The nanobody in this study covered a patch of helix and adjoining strand on a thioredoxin-like fold domain-containing protein from a Heimdallarchaeota archaeon. The patch mixed greasy side chains, including a tryptophan, with aspartates and a lysine. Nothing was measured: the complexes were predicted, and each effect on binding was judged by computationally scoring the modelled interface.

Target sequence: MKKPKVEVFSPVGVCGCSFATWIDNVWDILMKYKDYLEIESLTSDSSRAHKLGVGGQTVVINGESIPVFLLEQTLLKLLGKTLPIGDVL

Starting nanobody: EVQLVESGGGLVQAGGSLGLSCSASGLTLGDNVNGWYRQAPGKQREFVARIKFSGKTEYADTVKGRFTISRDNAKNTVYLQMNSLKPEDTAVYYCSSGDLNLREYWGQGTLVTVSS

The predicted pose of the binder on its target:
């Protein structure tokens, strides 16, 4: 069974407080489902970031940027009824 | 090779204080989420405290106001200051570190015994 691949893009260089808070939130969500995901951490200057047209502070799943407030919903839909974790209502 | 080594465990009387340290080699704790967990005999491992990428801290309700987690990036060390200790705090304490790829690393633990 293929695990969903989640790509997390970080800015290069010194980041402000907004990235640290953002990554806290992303990490907290991803850790809930870590056994069911393939995670890759990349930088905004990577060839992958250029190909996707994304910068730092970006989460990409299936080629689509996902805002943090939709991240858990998106993961639950991808992982849905095939796992012991059901829809969150 | 990544190693996390806890130290500072021992026997302490109820109401006393104890400081734990977790030193790391092979990884940079300041780049990770770092935590303390504990396991009493016959119980599941439980969360105690966490310091996140931003430096924000979180605590289990049972230790709030008594325990403090901190991190010294220059020494690559995470600390747990435990005050107002109770016999219920008796456990093996483990430090952990989690990176951006969701890899988790664990120490071997240090025993804390709180006598009444």
């Amino acid at each position: 069974m293929k695990k969903p691949k989640v790509e997390v893009f970080s800015p290069v260089g010194v980041c402000g407080c907004s990235f640290a808070t953002w990554i806290d939130n992303v990490w907290d969500i991803l850790m809930k489902y870590k056994d069911y995901l393939e995670i890759e951490s990349l930088t905004s200057d990577s060839s992958r970031a250029h190909k996707l047209g994304v910068g730092g502070q970006t989460v990409v799943i299936n080629g689509e940027s996902i805002p943090v407030f939709l991240l858990e919903q998106t993961l639950l839909k991808l992982l849905g009824k095939t796992l012991p974790i059901g829809d969150v209502l | 090779e990544v190693q996390l080594v806890e130290s500072g465990g021992g026997l302490v009387q109820a109401g006393g204080s104890l400081g734990l340290s977790c030193s790391a080699s092979g990884l940079t704790l300041g780049d990770n989420v770092n935590g303390w967990y504990r396991q009493a005999p016959g119980k599941q491992r439980e969360f105690v405290a966490r310091i996140k990428f931003s430096g924000k801290t979180e605590y289990a309700d049972t230790v709030k106001g008594r325990f403090t987690i901190s991190r010294d990036n220059a020494k690559n060390t995470v600390y747990l200051q435990m005050n107002s200790l109770k016999p219920e705090d008796t456990a093996v304490y483990y430090c952990s570190s989690g990176d951006l790829n969701l890899r988790e690393y664990w120490g071997q633990g240090t025993l804390v015994t709180v006598s009444s």

Numbering runs sequentially along each chain and follows no antibody scheme. Changed residues always belong to the nanobody, and the residues they touch belong to the target. Each design was built from and compared with the reference, the best design so far, which at first was the starting nanobody.

## Design 1: N101Y/L102I/E104Q

All three changes lay in CDR3. Asn101 had hydrogen-bonded to the backbone of Ser41, Leu102 had rested against Trp27, Leu30, Met31, Lys34 and Ile39, and Glu104 had touched Met31 and formed a salt bridge with Lys34.

Predicted affinity was far lower, and no reliable binding pose emerged. Lost charge pairing, added bulk or isoleucine's different branching could each have contributed.

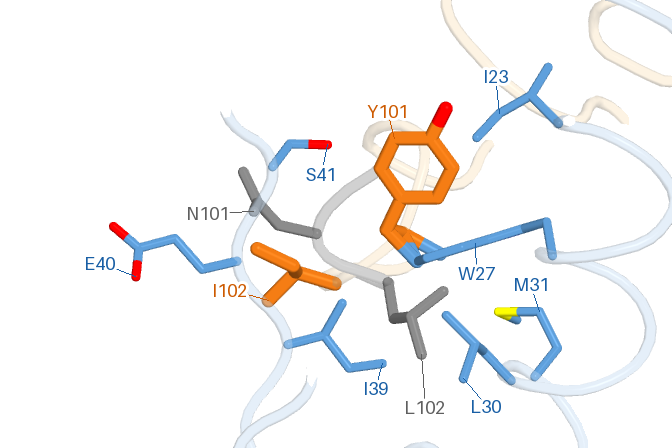
L102I and N101Y near target Trp27, Ile39 and Ser41, with old side chains gray, new ones orange and target residues blue. Each close-up shows one of several predicted models, with close polar atoms joined by dashes; the text counts only contacts that most of the models share.

## Design 2: E58H/D99M/L100V

Glu58 in CDR2 had sat close to the like-charged Asp28. In CDR3, the backbone of Asp99 had hydrogen-bonded to Trp27, and Leu100 had leaned on Ile23.

The design had much lower predicted affinity and could not be placed with confidence. Any relief of charge repulsion was apparently outweighed, perhaps by a shorter reach at 100 or an altered loop shape.

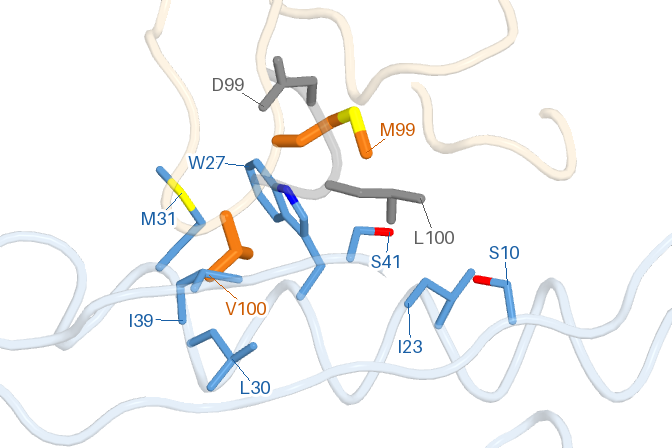
L100V and D99M overlaid on the reference pose, near target Ile23 and Trp27.

## Design 3: F53V/S54R/N101I

Phe53 in CDR2 had lain against Ile23, Asp24 and Trp27, with a backbone hydrogen bond to Asp24. Its neighbor Ser54 had touched Ala20 and bonded to Asp24 through both backbone and side chain, while Asn101 had bonded to Ser41.

Predicted affinity fell steeply, leaving the pose uncertain. Valine offers much less surface than a ring, and arginine, though attractive to aspartate, may have been unable to copy serine's short-range bond.

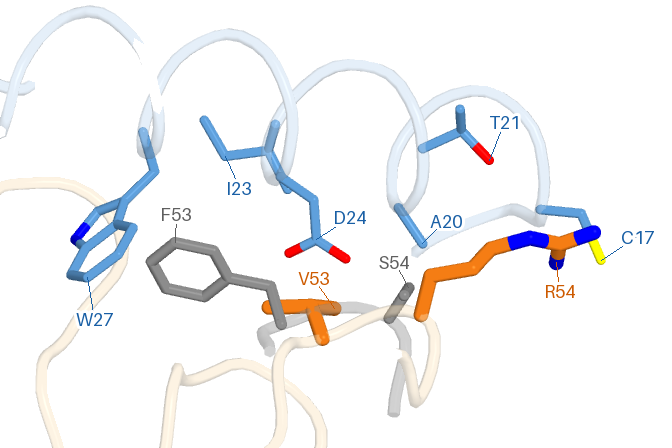
S54R and F53V beside target Ala20, Ile23, Asp24 and Trp27.

## Design 4: S54K/G98D/L100P

Ser54 had held Asp24, Gly98 in CDR3 had only grazed Trp27, and Leu100 had met Ile23.

This combination was far lower in predicted affinity, with no trustworthy pose. Besides removing the serine hydroxyl, it traded away a flexible glycine and introduced a rigid proline, either of which might have distorted CDR3.

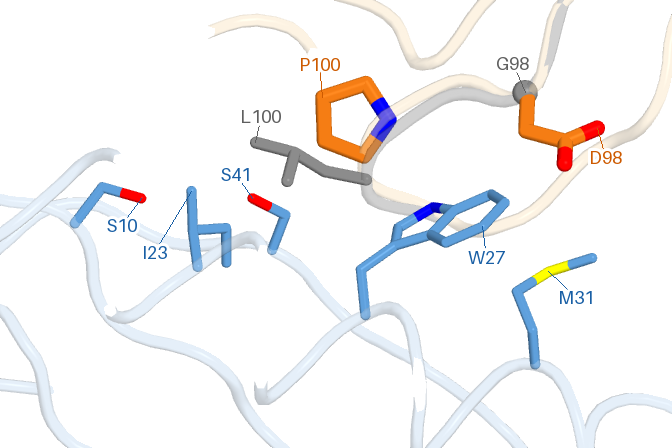
L100P and G98D overlaid on the reference pose, near target Ile23 and Trp27.

## Design 5: V33Y/N101V/L102I

Val33 in CDR1 had touched Trp27. Asn101 had bonded to Ser41, and Leu102 had filled the space among Trp27, Leu30, Met31, Lys34 and Ile39.

A large drop in predicted affinity followed, and the model found no convincing placement. Tyrosine may have crowded Trp27, although the design also shared L102I and the loss of Asn101 with design 1.

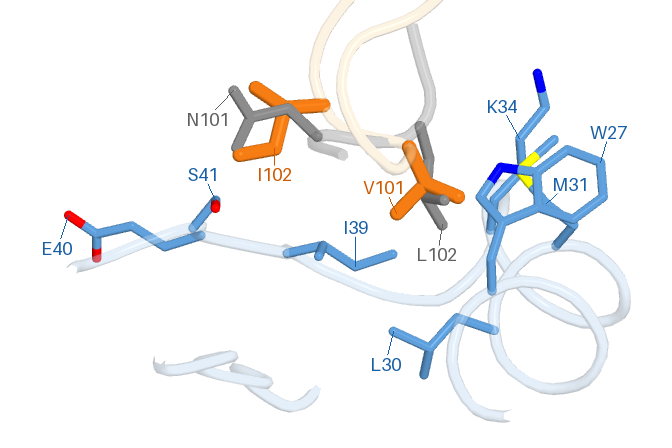
L102I and N101V near target Trp27, Met31, Ile39 and Ser41.

## Design 6: S54K/D99L

Ser54 had contacted Ala20 and Asp24, and Asp99 had made its backbone bond to Trp27.

Predicted affinity came out much lower, without a dependable pose. Leucine could in principle make the same backbone bond, which cast some suspicion on the lysine, though aspartate may also have helped shape CDR3.

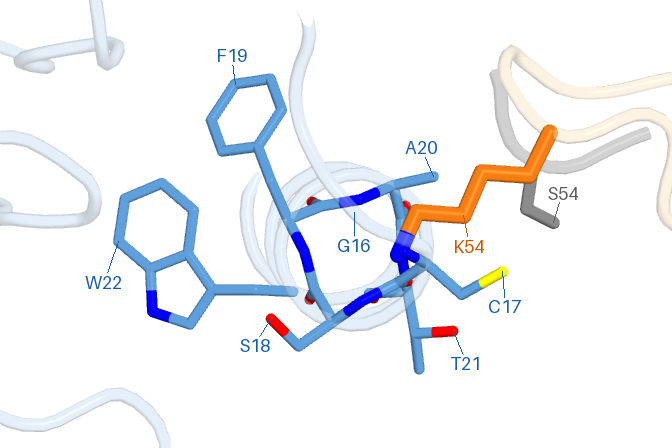
S54K overlaid on the reference pose, near target Ala20, Thr21 and Trp22.

## Design 7: D99V/L102E

Both positions had met Trp27, Asp99 through its backbone and Leu102 as part of the patch that extended to Met31 and Ile39.

The pair left predicted affinity far lower and the binding mode unresolved. Putting a carboxylate against that mostly greasy patch was probably costly, even with Lys34 nearby.

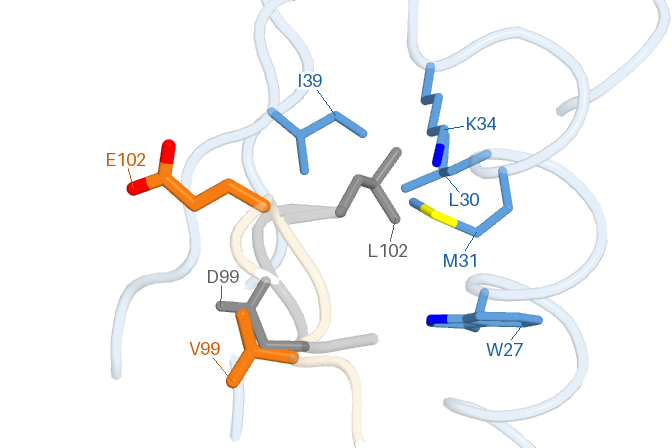
L102E and D99V near target Trp27, Leu30, Met31, Lys34 and Ile39.

## Design 8: F53W/N101T/E104F

Phe53 had covered Ile23, Asp24 and Trp27, Asn101 had bonded to Ser41, and Glu104 had paired with Lys34 beside Met31.

Predicted affinity was higher, and this design became the reference. Trp53 kept the earlier contacts and also reached Ala20. Thr101 lay against Ile39 and Ser41, while Phe104 exchanged the salt bridge for contact with Trp27 and Met31. The nanobody's Arg50 and Lys52 now touched Trp27 too, and Leu100 reached Ser41. Broader packing probably outweighed the lost polar bonds, though no single change could take the credit.

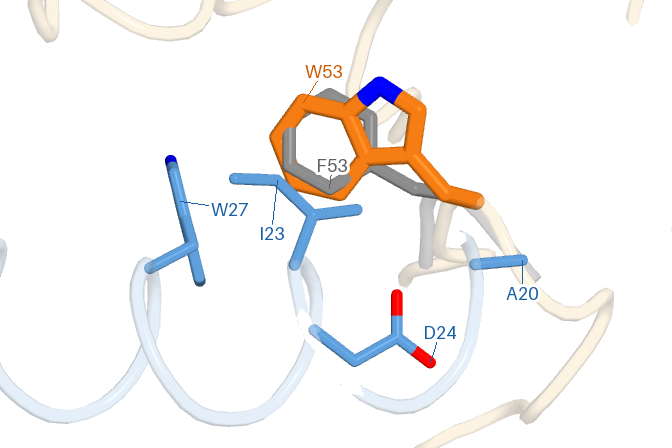
F53W beside target Ala20, Ile23, Asp24 and Trp27.

## Design 9: K52L/S54D/L100F

Lys52 in CDR2 had touched Asp24 and Trp27 and formed a salt bridge with Asp28. Ser54 had bonded to Asp24, and Leu100 had contacted Ile23 and Ser41.

The result was much lower predicted affinity and no credible pose. Removing a positive charge and adding a negative one opposite two aspartates was a likely cause, though the ring at 100 may also have fitted poorly.

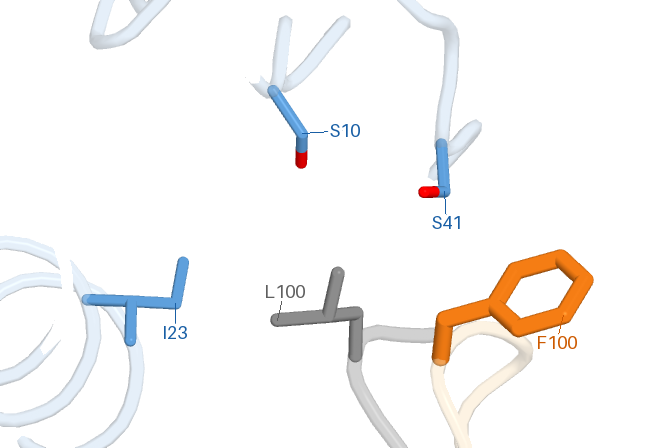
L100F overlaid on the reference pose, near target Ser10, Ile23 and Ser41.

## Design 10: V33L/W53F

Val33 had rested on Trp27, and Trp53 had spanned Ala20, Ile23, Asp24 and Trp27.

Predicted affinity was far lower. Leu33 still met Trp27, but Phe53 no longer packed against Ala20 or Asp24, although its backbone bond survived. Asp99 recovered its bond to Trp27, while Arg50 and Lys52 left that ring and Leu100 left Ser41. Thinner packing may have been responsible in this setting.

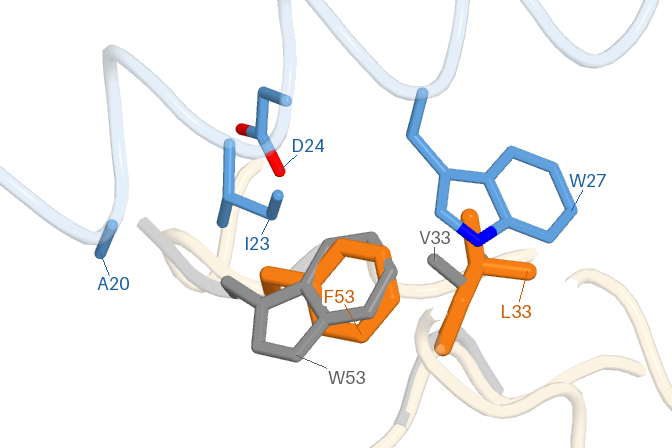
W53F and V33L near target Ala20, Ile23, Asp24 and Trp27.

## Design 11: G30S/L102F/F104E

The nanobody's Gly30, in CDR1, had made no lasting contact. Leu102 had touched Trp27, Leu30, Met31, Lys34 and Ile39, and Phe104 had lain on Trp27 and Met31.

This design had higher predicted affinity and took over as the reference. Phe102 met the same residues as leucine, and Arg50 gained contact with Met31. Neither Ser30 nor the restored Glu104 engaged the target consistently, so fuller packing by the ring at 102 was the most plausible explanation.

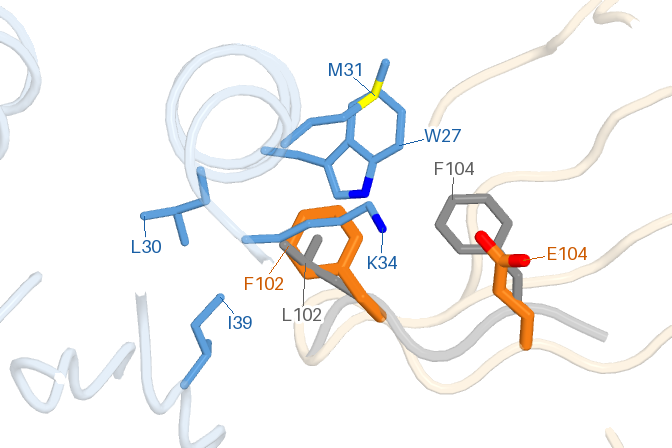
L102F and F104E near target Trp27, Leu30, Met31, Lys34 and Ile39.

## Design 12: S54Y/F102I

Ser54 had sat by Ala20 and bonded to Asp24, while Phe102 had covered the patch between Trp27 and Ile39.

Predicted affinity dropped sharply, and no pose could be trusted. Tyrosine carries its hydroxyl much farther out than serine does, and isoleucine branches close to the backbone, so either may have been the wrong shape.

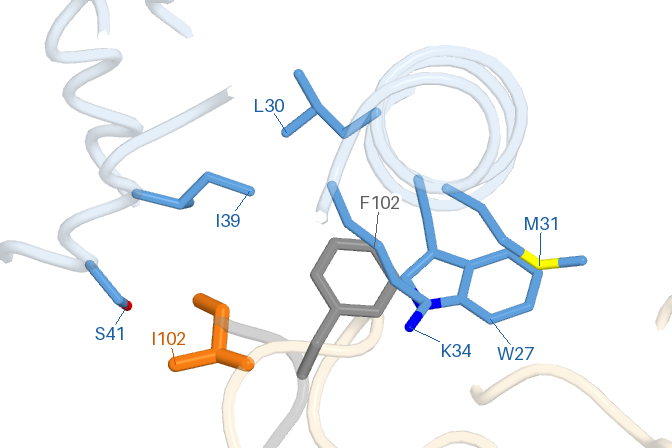
F102I overlaid on the reference pose, near target Trp27, Met31 and Ile39.

## Design 13: V33L/W53F

This pair was now applied to the reference carrying Phe102. Val33 had touched Trp27, and Trp53 had packed against Ala20, Ile23 and Trp27, with a backbone bond to Asp24.

Predicted affinity was essentially unchanged, so the reference stayed. Leu33 kept Trp27, Phe53 lost Ala20, and the pose shifted. Arg50 left Trp27 and Met31, and Lys52 left Trp27. In return, the backbone of Leu100 bonded to Ser41, Phe102 reached Val8 and Glu104 met Trp27. These CDR3 gains may have supplied compensation that design 10 lacked.

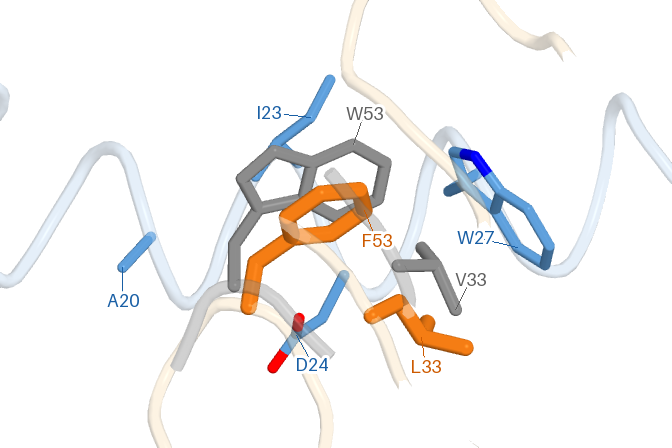
W53F and V33L beside target Ala20, Ile23, Asp24 and Trp27.

## Design 14: V33L/W53F/G98S

Val33 had again touched Trp27, and Trp53 had spanned Ala20 to Trp27. Gly98 had no persistent partner on the target.

Here predicted affinity was far lower. Ser98 merely brushed Trp27, and the losses of design 13 recurred without its CDR3 gains. Only G98S separated the two designs, suggesting that glycine had allowed the loop to adjust.

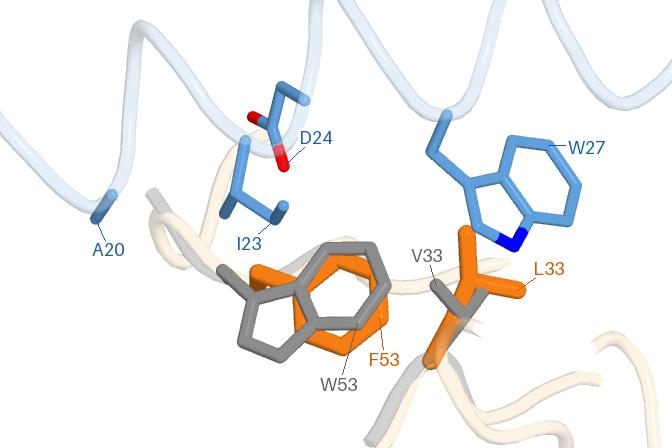
W53F and V33L among target Ala20, Ile23, Asp24 and Trp27.

## Design 15: K52R/L100I

Lys52 had contacted Asp24 and Trp27 while pairing with Asp28. Leu100 had touched Val8, Ile23 and Ser41.

Predicted affinity rose, making this the new reference. Arg52 preserved lysine's contacts and salt bridge. Ile100 kept Val8 and Ile23 and traded Ser41 for Val26, Trp27 and Leu30, while Arg50 lost Met31. The more hydrophobic surroundings of isoleucine probably helped, though arginine's broad, flat charged group may have contributed too.

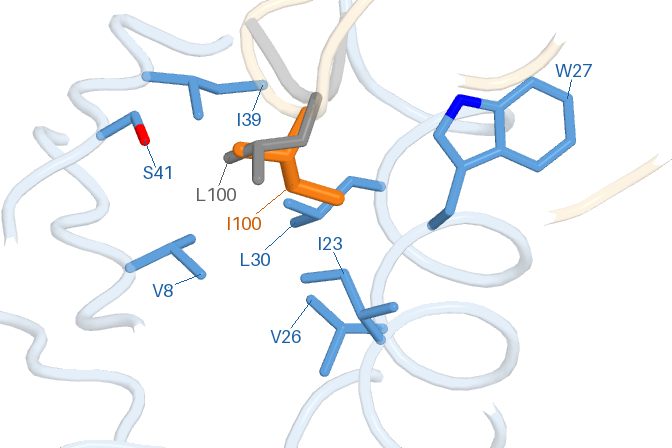
L100I near target Val8, Ile23, Val26, Trp27 and Leu30.

## Design 16: K56S/F102W

Lys56 in CDR2 had made only glancing contact with Asp24 and Asp28. Phe102 had packed against Trp27, Leu30, Met31, Lys34 and Ile39.

Much lower predicted affinity resulted, with no reliable placement. Tryptophan may have been too large for the site, or losing lysine may have weakened attraction to the aspartates.

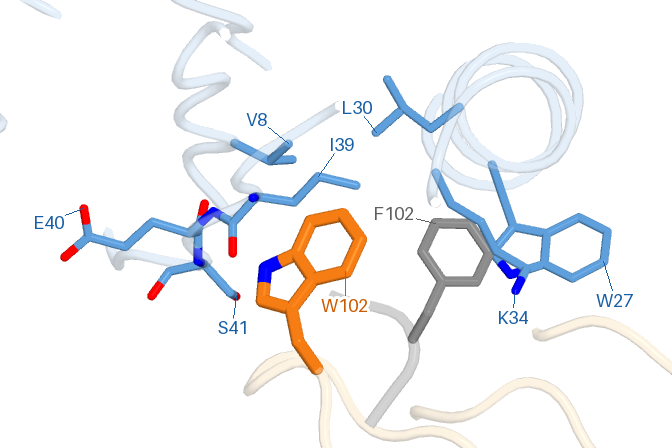
F102W overlaid on the reference pose, near target Trp27, Leu30, Lys34 and Ile39.

## What this target wants

Design 15 was the best overall, with a confidently modelled interface and far higher predicted affinity than the start. It carried G30S/K52R/F53W/L100I/N101T/L102F, and position 104 had returned to glutamate.

Final nanobody: EVQLVESGGGLVQAGGSLGLSCSASGLTLSDNVNGWYRQAPGKQREFVARIRWSGKTEYADTVKGRFTISRDNAKNTVYLQMNSLKPEDTAVYYCSSGDITFREYWGQGTLVTVSS

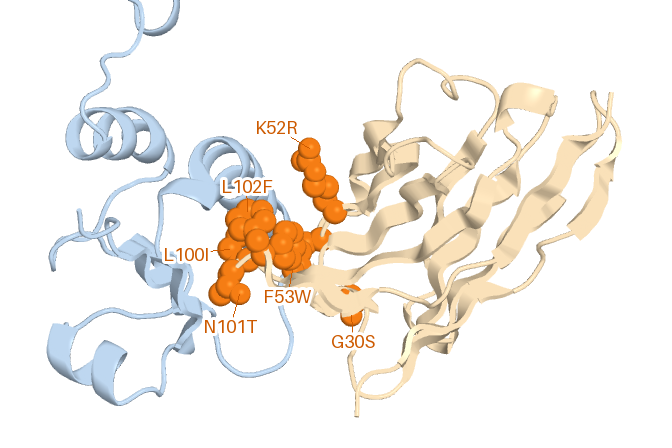
The whole final complex, with the target pale blue, the nanobody pale orange and side chains that differ from the start as orange spheres.

The predictions favored surrounding the target's Trp27, which the nanobody's Val33, Arg50, Arg52, Trp53, Ile100 and Phe102 all touched. In CDR3, they favored isoleucine at 100 for the greasy surface between Val8 and the helix, threonine at 101 along Ile39, Glu40 and Ser41, and phenylalanine at 102 against Leu30, Met31 and Ile39. A salt bridge from position 104 appeared dispensable.

In CDR2, they favored a positive residue at 52 for Asp28, an aromatic ring at 53, preferably tryptophan, and a small serine at 54 to hydrogen-bond with Asp24.

They weighed against replacing Ser54, Gly98 or Asp99, removing the charge at 52, and putting isoleucine, glutamate or tryptophan at 102. Most of these changes were tried only alongside others, so the warnings applied most firmly to the combinations tested.